# Side-chain choices in a minibinder against DNA transformation protein

The target was DNA transformation protein: MSVSNDFLEYILDQFSAWDDVSTQRMFGGAGLYRHGKMFGLVFDDVAYLKVDETNRGKYEESGSSPFKPFPERPTSVSYFEIPADILEDPEELIEWSAESLSIQQKRK

The starting binder was: QSELEKRRKLSRRERRLLRISRRYARALAEAETQEEAKNAIYAQDRLIEFVKDSDPELARHFYGLGYLAAFEVLDLGVDLILD

Predicted starting complex, target first:
Amino acid sequence: MSVSNDFLEYILDQFSAWDDVSTQRMFGGAGLYRHGKMFGLVFDDVAYLKVDETNRGKYEESGSSPFKPFPERPTSVSYFEIPADILEDPEELIEWSAESLSIQQKRK
Amino acid sequence: QSELEKRRKLSRRERRLLRISRRYARALAEAETQEEAKNAIYAQDRLIEFVKDSDPELARHFYGLGYLAAFEVLDLGVDLILD
């Protein structure tokens, strides 16, 4: 298993003020969902949020790396590491996560 | 030809497992119902569990196949970033 129960509990606690957050385990990690949309993921006890051009700059400025399905390939997906100071601050975490959820809600 | 196959010679057993993993990833990518998607995810996870302790590199490759397929079919917003 690539994500611990303790880490998932921590993540859910950080989201406790934001209703309807749930996790679904898949492929050794977990998807983070709200209102039926995946807005983030956890793999190897690292948490990631969905990013596009509207919010990418602050992730890159913080030095966050994108999730790589194959670690040896240059290919990555548009989910970026949550900066530690954001993850540890529930109000900021929810704000950044709401942006990510908004991105996913606009997709068809 | 995966990057894994380019990097290491696979036994007959390992090639069979890779073929099965690719089948599960394709089933997920082609899923038309949530039940079909869940079954494909479950099958891939079971395959990963079989190999993760004995061949972590192969398990990690199967994770990648699963995630790429899931991102395509679950509308999770894949932006491939190529160097």
């Amino acid at each position: 298993m690539s994500v611990s129960n303790d880490f998932l509990e921590y993540i859910l606690d950080q989201f406790s003020a934001w209703d309807d957050v749930s996790t679904q385990r898949m492929f050794g990690g977990a998807g983070l969902y709200r209102h039926g949309k995946m807005f983030g993921l956890v793999f190897d006890d690292v948490a990631y949020l969905k990013v596009d051009e509207t919010n990418r700059g602050k992730y890159e400025e913080s030095g966050s790396s994108p999730f790589k399905p194959f670690p040896e390939r240059p290919t990555s997906v548009s989910y970026f590491e949550i900066p530690a100071d954001i993850l540890e601050d529930p109000e900021e975490l929810i704000e950044w996560s709401a942006e990510s959820l908004s991105i996913q809600q606009k997709r068809k | 030809q995966s990057e894994l196959e380019k990097r290491r010679k696979l036994s007959r057993r390992e090639r069979r497992l890779l073929r099965i993993s690719r089948r599960y990833a394709r089933a997920l990518a082609e899923a038309e119902t949530q039940e079909e998607a869940k079954n494909a995810i479950y099958a891939q996870d079971r395959l990963i569990e079989f190999v993760k302790d004995s061949d972590p590199e192969l398990a990690r490759h199967f994770y990648g196949l699963g995630y790429l397929a899931a991102f395509e079919v679950l509308d999770l917003g894949v932006d491939l970033i190529l160097d």

All structures here were predicted, and the binding outcomes were computed from them rather than measured.

## The fourth helix and the charged rim

The first variant carried Tyr67Gly. In the binder's fourth helix, Tyr67 lay against target Met26, Phe27, Phe43 and Phe67 and hydrogen-bonded to the Met26 backbone. The variant showed reduced predicted binding to the target. It could not be placed reliably, so its contacts were unknown, but removing the ring probably left a hydrophobic patch unfilled.

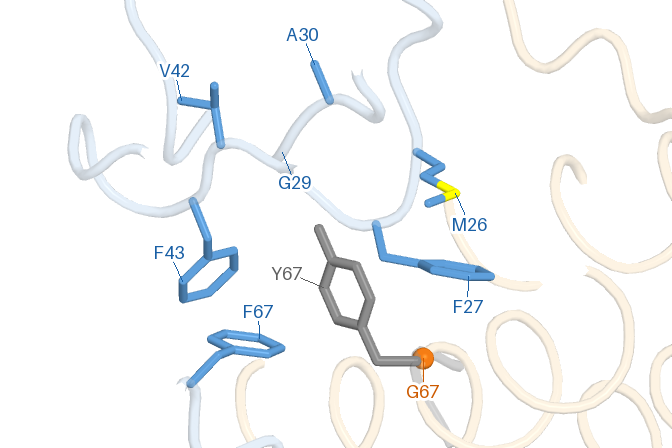
Tyr67Gly laid onto the earlier pose, with the old side chain gray, the new residue orange and target residues, including Met26, Phe27, Phe43 and Phe67, blue. Each close-up shows one of several predicted models, with close polar atoms joined by dashes; the text goes by what most predictions agree on, which may be fewer bonds.

Asp75Ala shortened a fourth-helix residue that only grazed target Lys37, Arg107 and Lys108. The prediction marked it as probably a neutral change. Alanine still brushed Arg107, and the backbone of binder Leu80 gained a hydrogen bond to target Tyr33. The negative charge seemed dispensable in this pose.

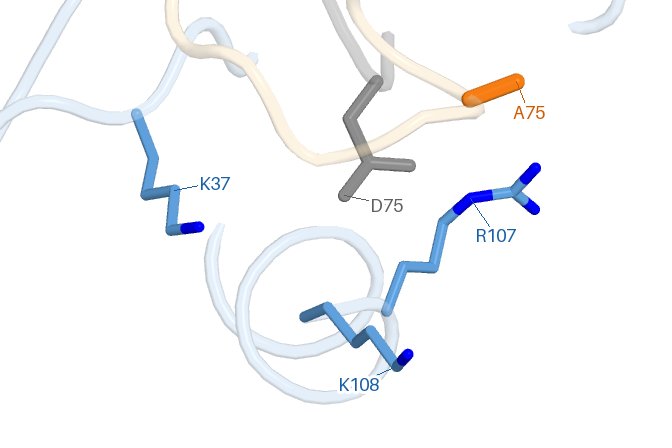
Asp75Ala beside target Lys37, Arg107 and Lys108.

Glu57His replaced a fourth-helix carboxylate that sat near the like charge of target Glu72. With this mutation, predicted affinity matched that of the starting design, still the best so far. Histidine made no lasting target contact, suggesting that any repulsion had cost little.

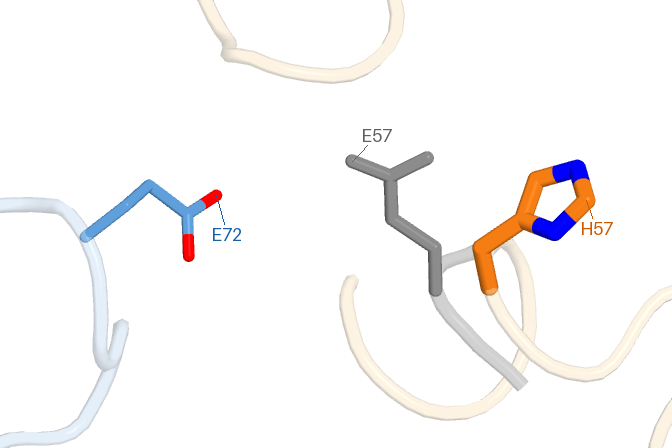
Glu57His with target Glu72.

Asp75Leu put a branched hydrocarbon in place of the aspartate near target Lys37, Arg107 and Lys108. This variant showed weaker modelled binding, and no reliable pose emerged. Because alanine had been tolerated, the likely problem was nonpolar bulk beside charged residues rather than loss of the acid.

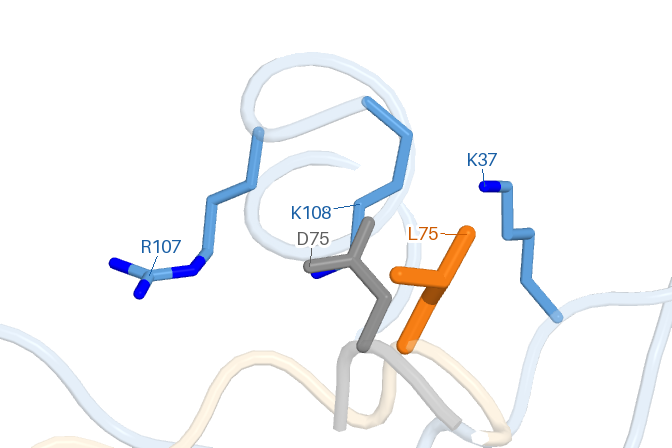
Asp75Leu with target Lys37, Arg107 and Lys108.

Glu3Ala+Lys52Arg altered two helices. Glu3, in the first, rested on target Arg73, while Lys52, in the third, scarcely reached target Met1. The pair was computed to be probably neutral. Ala3 kept the Arg73 contact and Arg52 found no steady partner, so neither original side chain appeared essential.

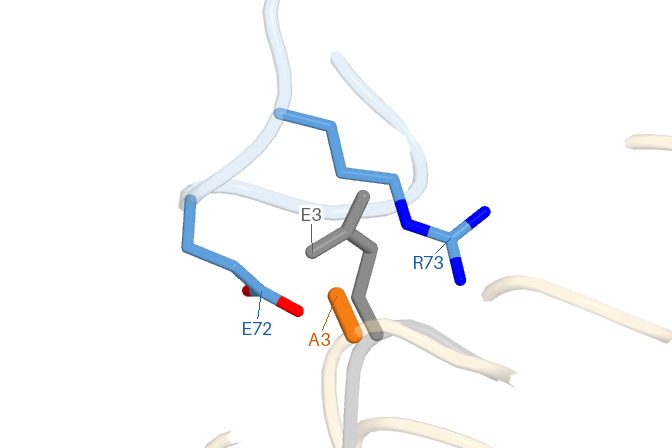
Glu3Ala near target Glu72 and Arg73.

## The target's Phe27 loop and the interface edges

Tyr63Met exchanged a fourth-helix ring that lay against target Phe27, Gly28 and Phe43 for a flexible side chain. Predicted affinity increased greatly relative to the best design so far, and the mutation was carried forward. Met63 kept all three contacts and added target Met1 as the binder shifted its pose. A slimmer side chain may have let the two surfaces settle together more comfortably.

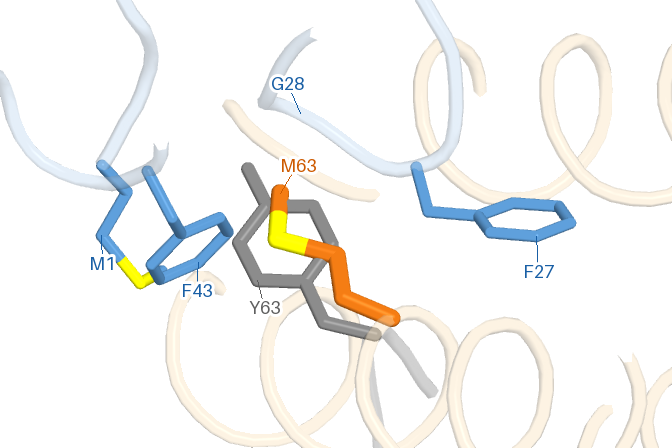
Tyr63Met among target Met1, Phe27, Gly28 and Phe43.

Leu28Val shortened a second-helix side chain that leaned on target Phe27. The variant showed essentially unchanged predicted binding and was not retained. Valine only skimmed the ring, but other binder residues around Phe27 presumably covered it well enough.

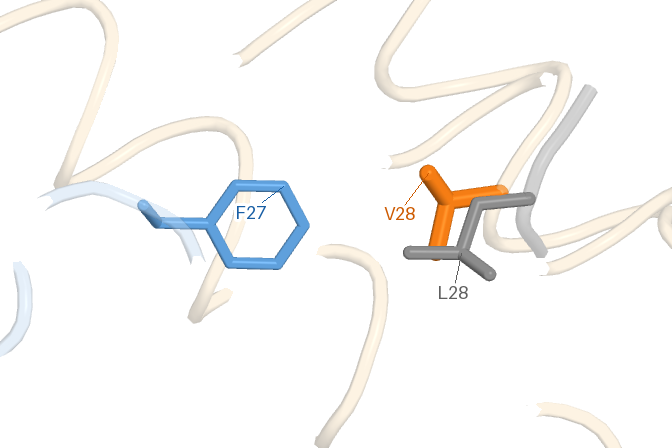
Leu28Val beside target Phe27.

Asp45Gln altered a third-helix residue that touched target Met26 and Phe27 and hydrogen-bonded to the Phe27 backbone. The model rated it probably neutral. Glutamine kept both contacts without the hydrogen bond, while the backbone of binder Leu80 gained one to target Tyr33. The original bond was apparently either minor or compensated.

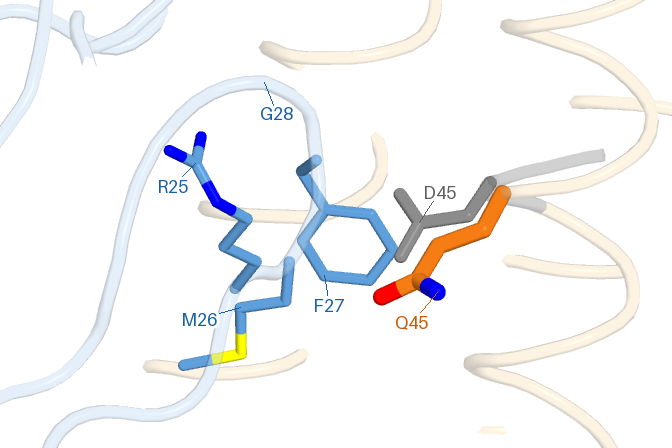
Asp45Gln with target Arg25, Met26, Phe27 and Gly28.

Arg7His replaced the first-helix arginine that formed a salt bridge with target Glu72. Computed affinity stayed level with the best design so far. Histidine had no persistent target contact, which suggested that the bridge contributed little, as is common when water competes for charged groups.

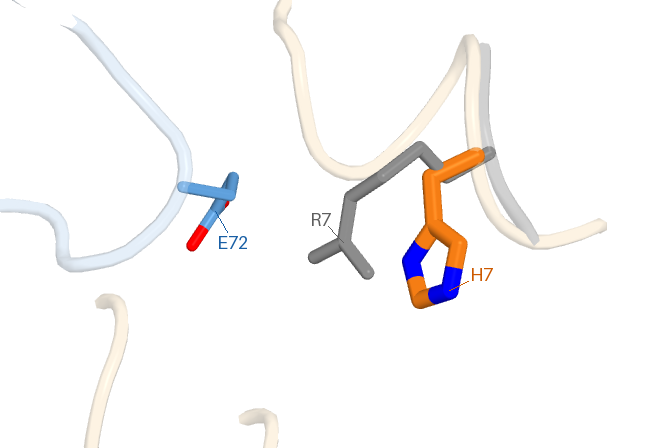
Arg7His with target Glu72.

Tyr67Trp enlarged the binder ring that now touched target Phe27, Phe43 and Phe67 and hydrogen-bonded to the backbones of target Met26 and Gly29. The variant showed improved predicted binding, and Trp67 joined Met63 in the best design so far. The indole kept all three phenylalanine contacts, also lay against target Met26, Gly29, Ala30, Met38 and Leu41, and hydrogen-bonded to the Phe27 backbone. It probably filled the hydrophobic patch more completely while still offering a hydrogen-bond donor.

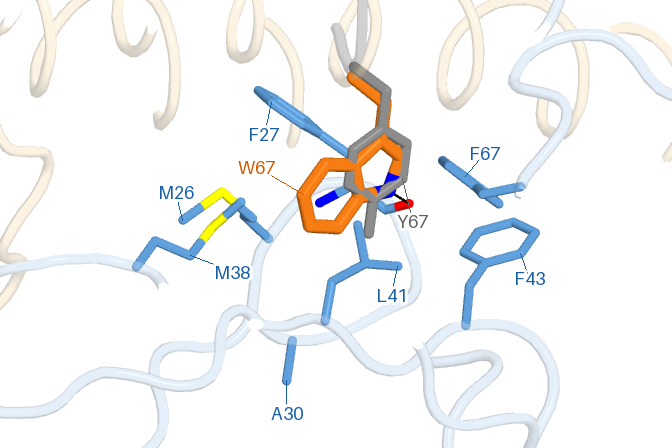
Tyr67Trp among target Met26, Phe27, Met38, Leu41, Phe43 and Phe67.

Ile41Val+Leu76Asn combined a third-helix position touching target Phe27 with a fourth-helix position that had no steady contact in this pose. The result was predicted to be probably a better binder, and both mutations were kept. Val41 still touched Phe27, and Asn76 remained without a partner. In the binder's tail, Leu80 and Leu82 gained contact with target Met26, while binder Glu3 left target Glu72 and binder Asp75 lost a backbone hydrogen bond to target Arg107. Repacking of the tail may have helped, but neither mutation could be credited alone.

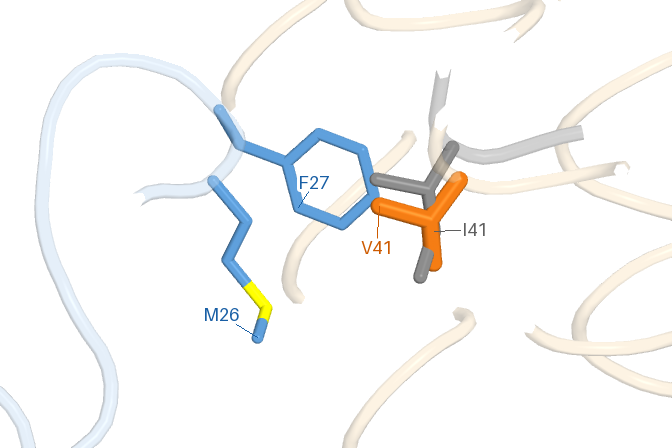
Ile41Val near target Met26 and Phe27.

## The target's Phe70 loop and neighbouring aromatic surface

Met63Gln+Leu68Glu made two fourth-helix positions polar. Met63 touched target Phe27, Gly28 and Phe43, and Leu68 touched target Pro69 and Phe70. Predicted affinity about matched the best design so far, which was retained. Gln63 kept both phenylalanine contacts, and Glu68 kept leucine's partners while adding a salt bridge to target Arg73. Binder Ile81 reached target Tyr33, but binder Asp75 lost a salt bridge to target Lys50. Gains and losses may have cancelled.

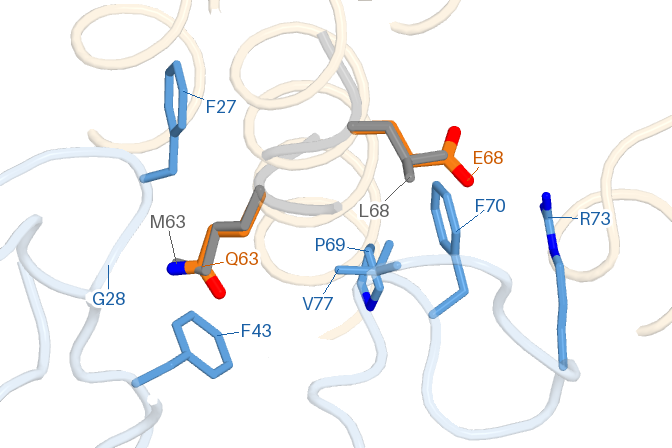
Met63Gln+Leu68Glu with target Phe27, Phe43, Pro69, Phe70 and Arg73.

His61Leu changed a fourth-helix residue resting on target Phe70. The variant showed about the same modelled binding. Leucine rested on that ring too, so the contact seemed not to require histidine's polar atoms.

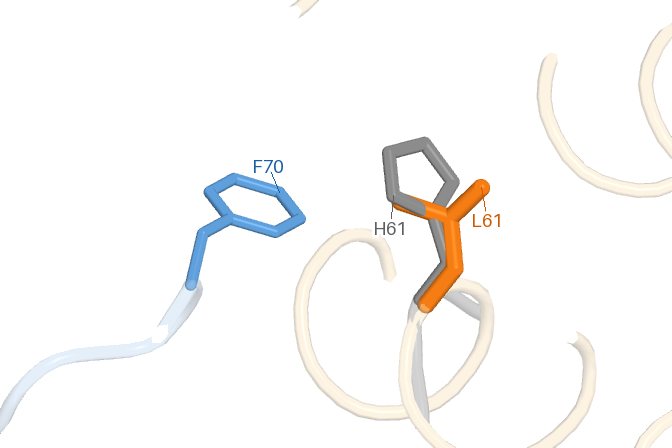
His61Leu beside target Phe70.

Gly66Arg introduced a long, charged side chain where the fourth helix only just reached target Phe27. The prediction labelled it probably a far worse binder. Arg66 pressed against Phe27, as did binder Ala70 and Leu80, and the Leu80 backbone bonded to target Gln24. However, binder Leu28 and Gln44 lost Phe27, and binder Asp45 lost target Met26. Arginine likely crowded the space that had housed the target's ring.

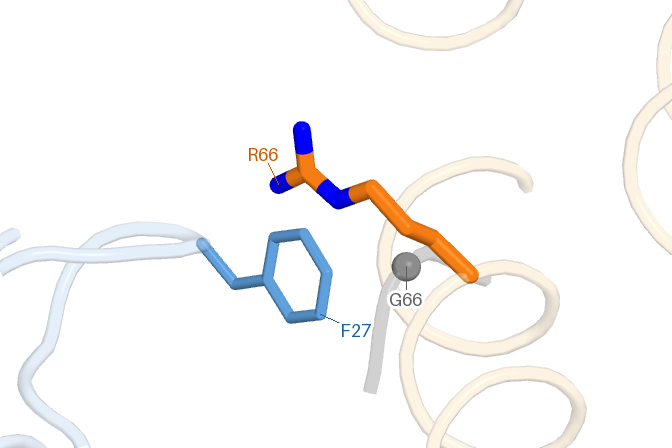
Gly66Arg beside target Phe27.

Arg60Glu+Leu68Trp reversed one charge and enlarged one side chain in the fourth helix. Arg60 touched target Phe43 and Pro71 and hydrogen-bonded to the backbones of target Lys68 and Pro69; binder Leu68 lay on target Pro69 and Phe70. Predicted affinity fell far below that of the best design so far. Glu60 merely grazed Pro71, while Trp68 added target Thr75 and Val77. The pose shifted, giving binder Asp75 and Asp79 new polar contacts but costing binder Asp45, Met63 and Trp67 some packing. Glutamate cannot donate arginine's hydrogen bonds, a plausible cause, although tryptophan's bulk may also have contributed.

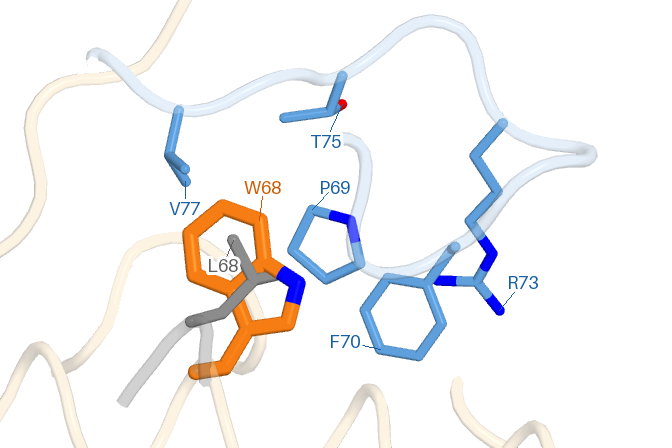
Leu68Trp with target Pro69, Phe70, Arg73, Thr75 and Val77.

## The target's strands and the binder's tail

Leu74Gln placed an amide where the fourth helix met Met38 on a target strand. The variant showed reduced predicted binding. Glutamine hydrogen-bonded to the Met38 backbone, and binder Asp79 and Leu80 reached target Gly36 and Tyr33, respectively, but the bridge from binder Asp75 to target Lys50 disappeared. The new contacts apparently did not repay the loss of that bridge and of leucine's hydrophobic packing.

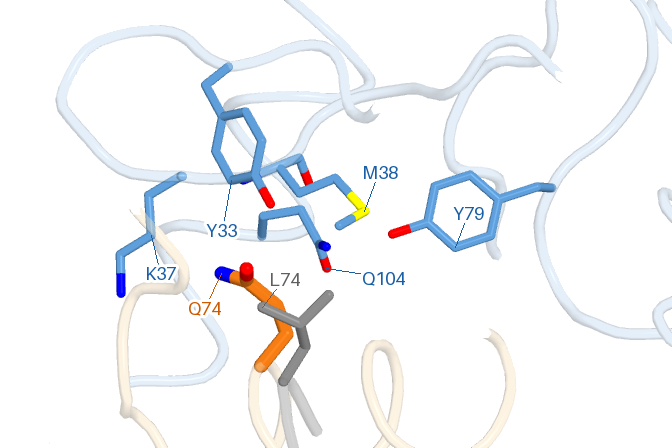
Leu74Gln near target Tyr33, Lys37, Met38, Tyr79 and Gln104.

Gly66Ile+Leu82Ser changed both the glycine beside target Phe27 and a tail leucine lying on target Gln24 and Met26. It was modelled as probably a much poorer binder. Ile66 contacted Phe27, binder Leu28 lost it, and Ser82 had no stable partner. Binder Trp67 also lost target Met38, and binder Leu80 lost its bond to target Tyr33, which binder Ile81 now touched. Crowding at position 66 would agree with Gly66Arg, but the tail mutation could have shared the blame.

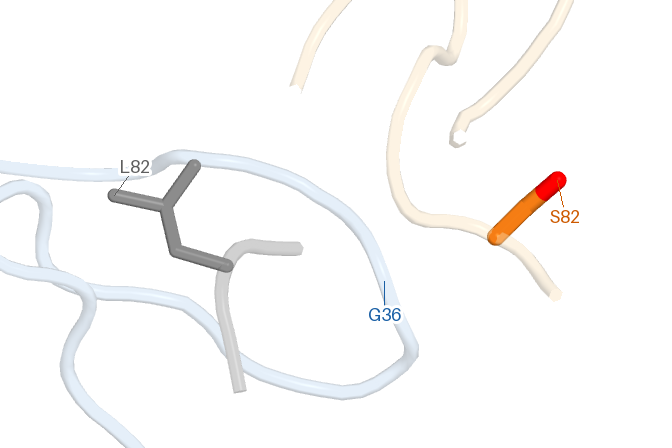
Leu82Ser near target Gly36, with the old binder laid onto the new pose.

Asp45Gly+Asp79Arg replaced two acids. Asp45 touched target Met26 and Phe27 and bonded to the latter's backbone, while Asp79, in the tail, formed a salt bridge with target Lys37. Computed affinity decreased relative to the best design so far. Gly45 made no lasting contact, Arg79 brought a positive charge near Lys37, and binder Asp75 lost its bridge to target Lys50. Lost packing, charge repulsion or both could have explained the decline.

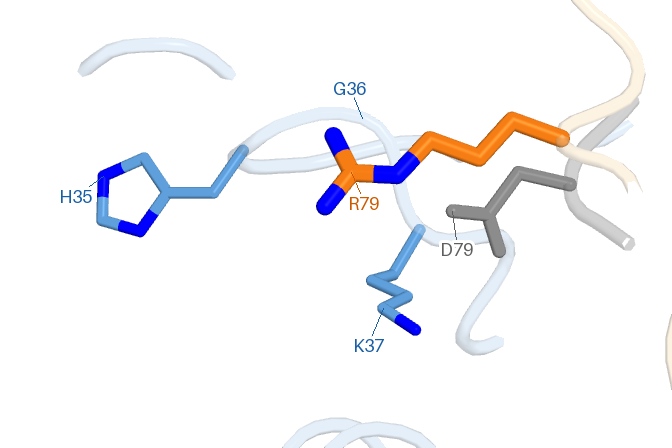
Asp79Arg with target His35, Gly36 and Lys37.

Trp67Val substituted a small branched side chain for the indole that spanned the target's Phe27 loop, Met38, Leu41, Phe43 and Phe67. The variant showed greatly reduced predicted binding. Valine touched only target Phe27, Phe67 and Pro69 and made no hydrogen bond to the target. Binder Arg60, Leu74 and Asp75 also lost interactions. Together with the glycine result, this suggested that the site needed a large aromatic ring.

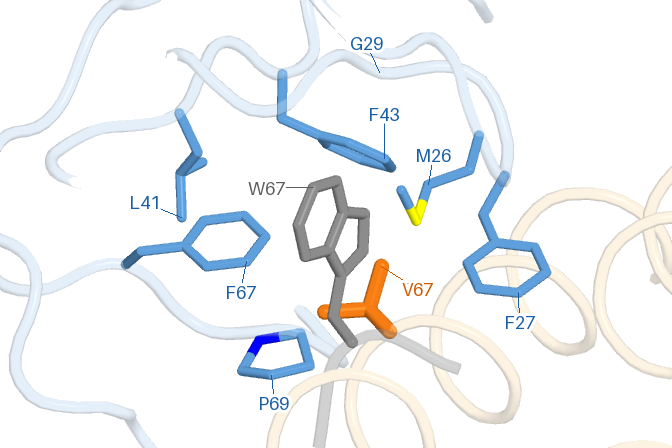
Trp67Val among target Met26, Phe27, Leu41, Phe43, Phe67 and Pro69.

## The whole interface

The best design overall carried Ile41Val+Tyr63Met+Tyr67Trp+Leu76Asn. Its interface was modelled with confidence, and it was predicted to bind far better than the start.

Its sequence was: QSELEKRRKLSRRERRLLRISRRYARALAEAETQEEAKNAVYAQDRLIEFVKDSDPELARHFMGLGWLAAFEVLDNGVDLILD

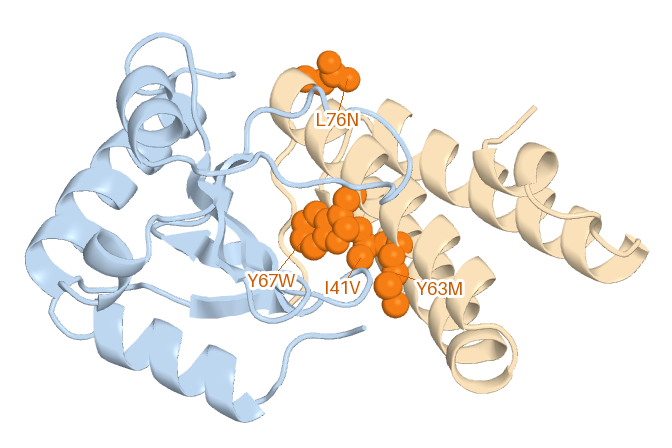
The final complex, with the target pale blue, the binder pale orange and side chains that differ from the start shown as orange spheres.

The predictions favored a binder whose fourth helix covered the target's hydrophobic surface. A large aromatic side chain at binder position 67 was central, with tryptophan ahead of tyrosine. At position 63, flexible methionine was strongly preferred to tyrosine, and glutamine was tolerated alongside Leu68Glu. Binder Leu28, Val41, Gln44, Asp45 and Ile48 surrounded target Phe27, for which binder Gly66 appeared to leave room. Binder Leu74 supplied nonpolar contact with target Met38, as did binder Phe71, which was never varied.

Paired mutations gave less certain support for keeping binder Arg60 against the target's backbone, Asp79 beside target Lys37, and Leu82 on target Met26. Binder positions 3, 7, 52, 57 and 61 tolerated the substitutions tried. The predictions argued for avoiding small residues at binder position 67, bulky ones at 66, a polar amide at 74 and leucine at 75, and for caution in reversing the charges at 60 and 79.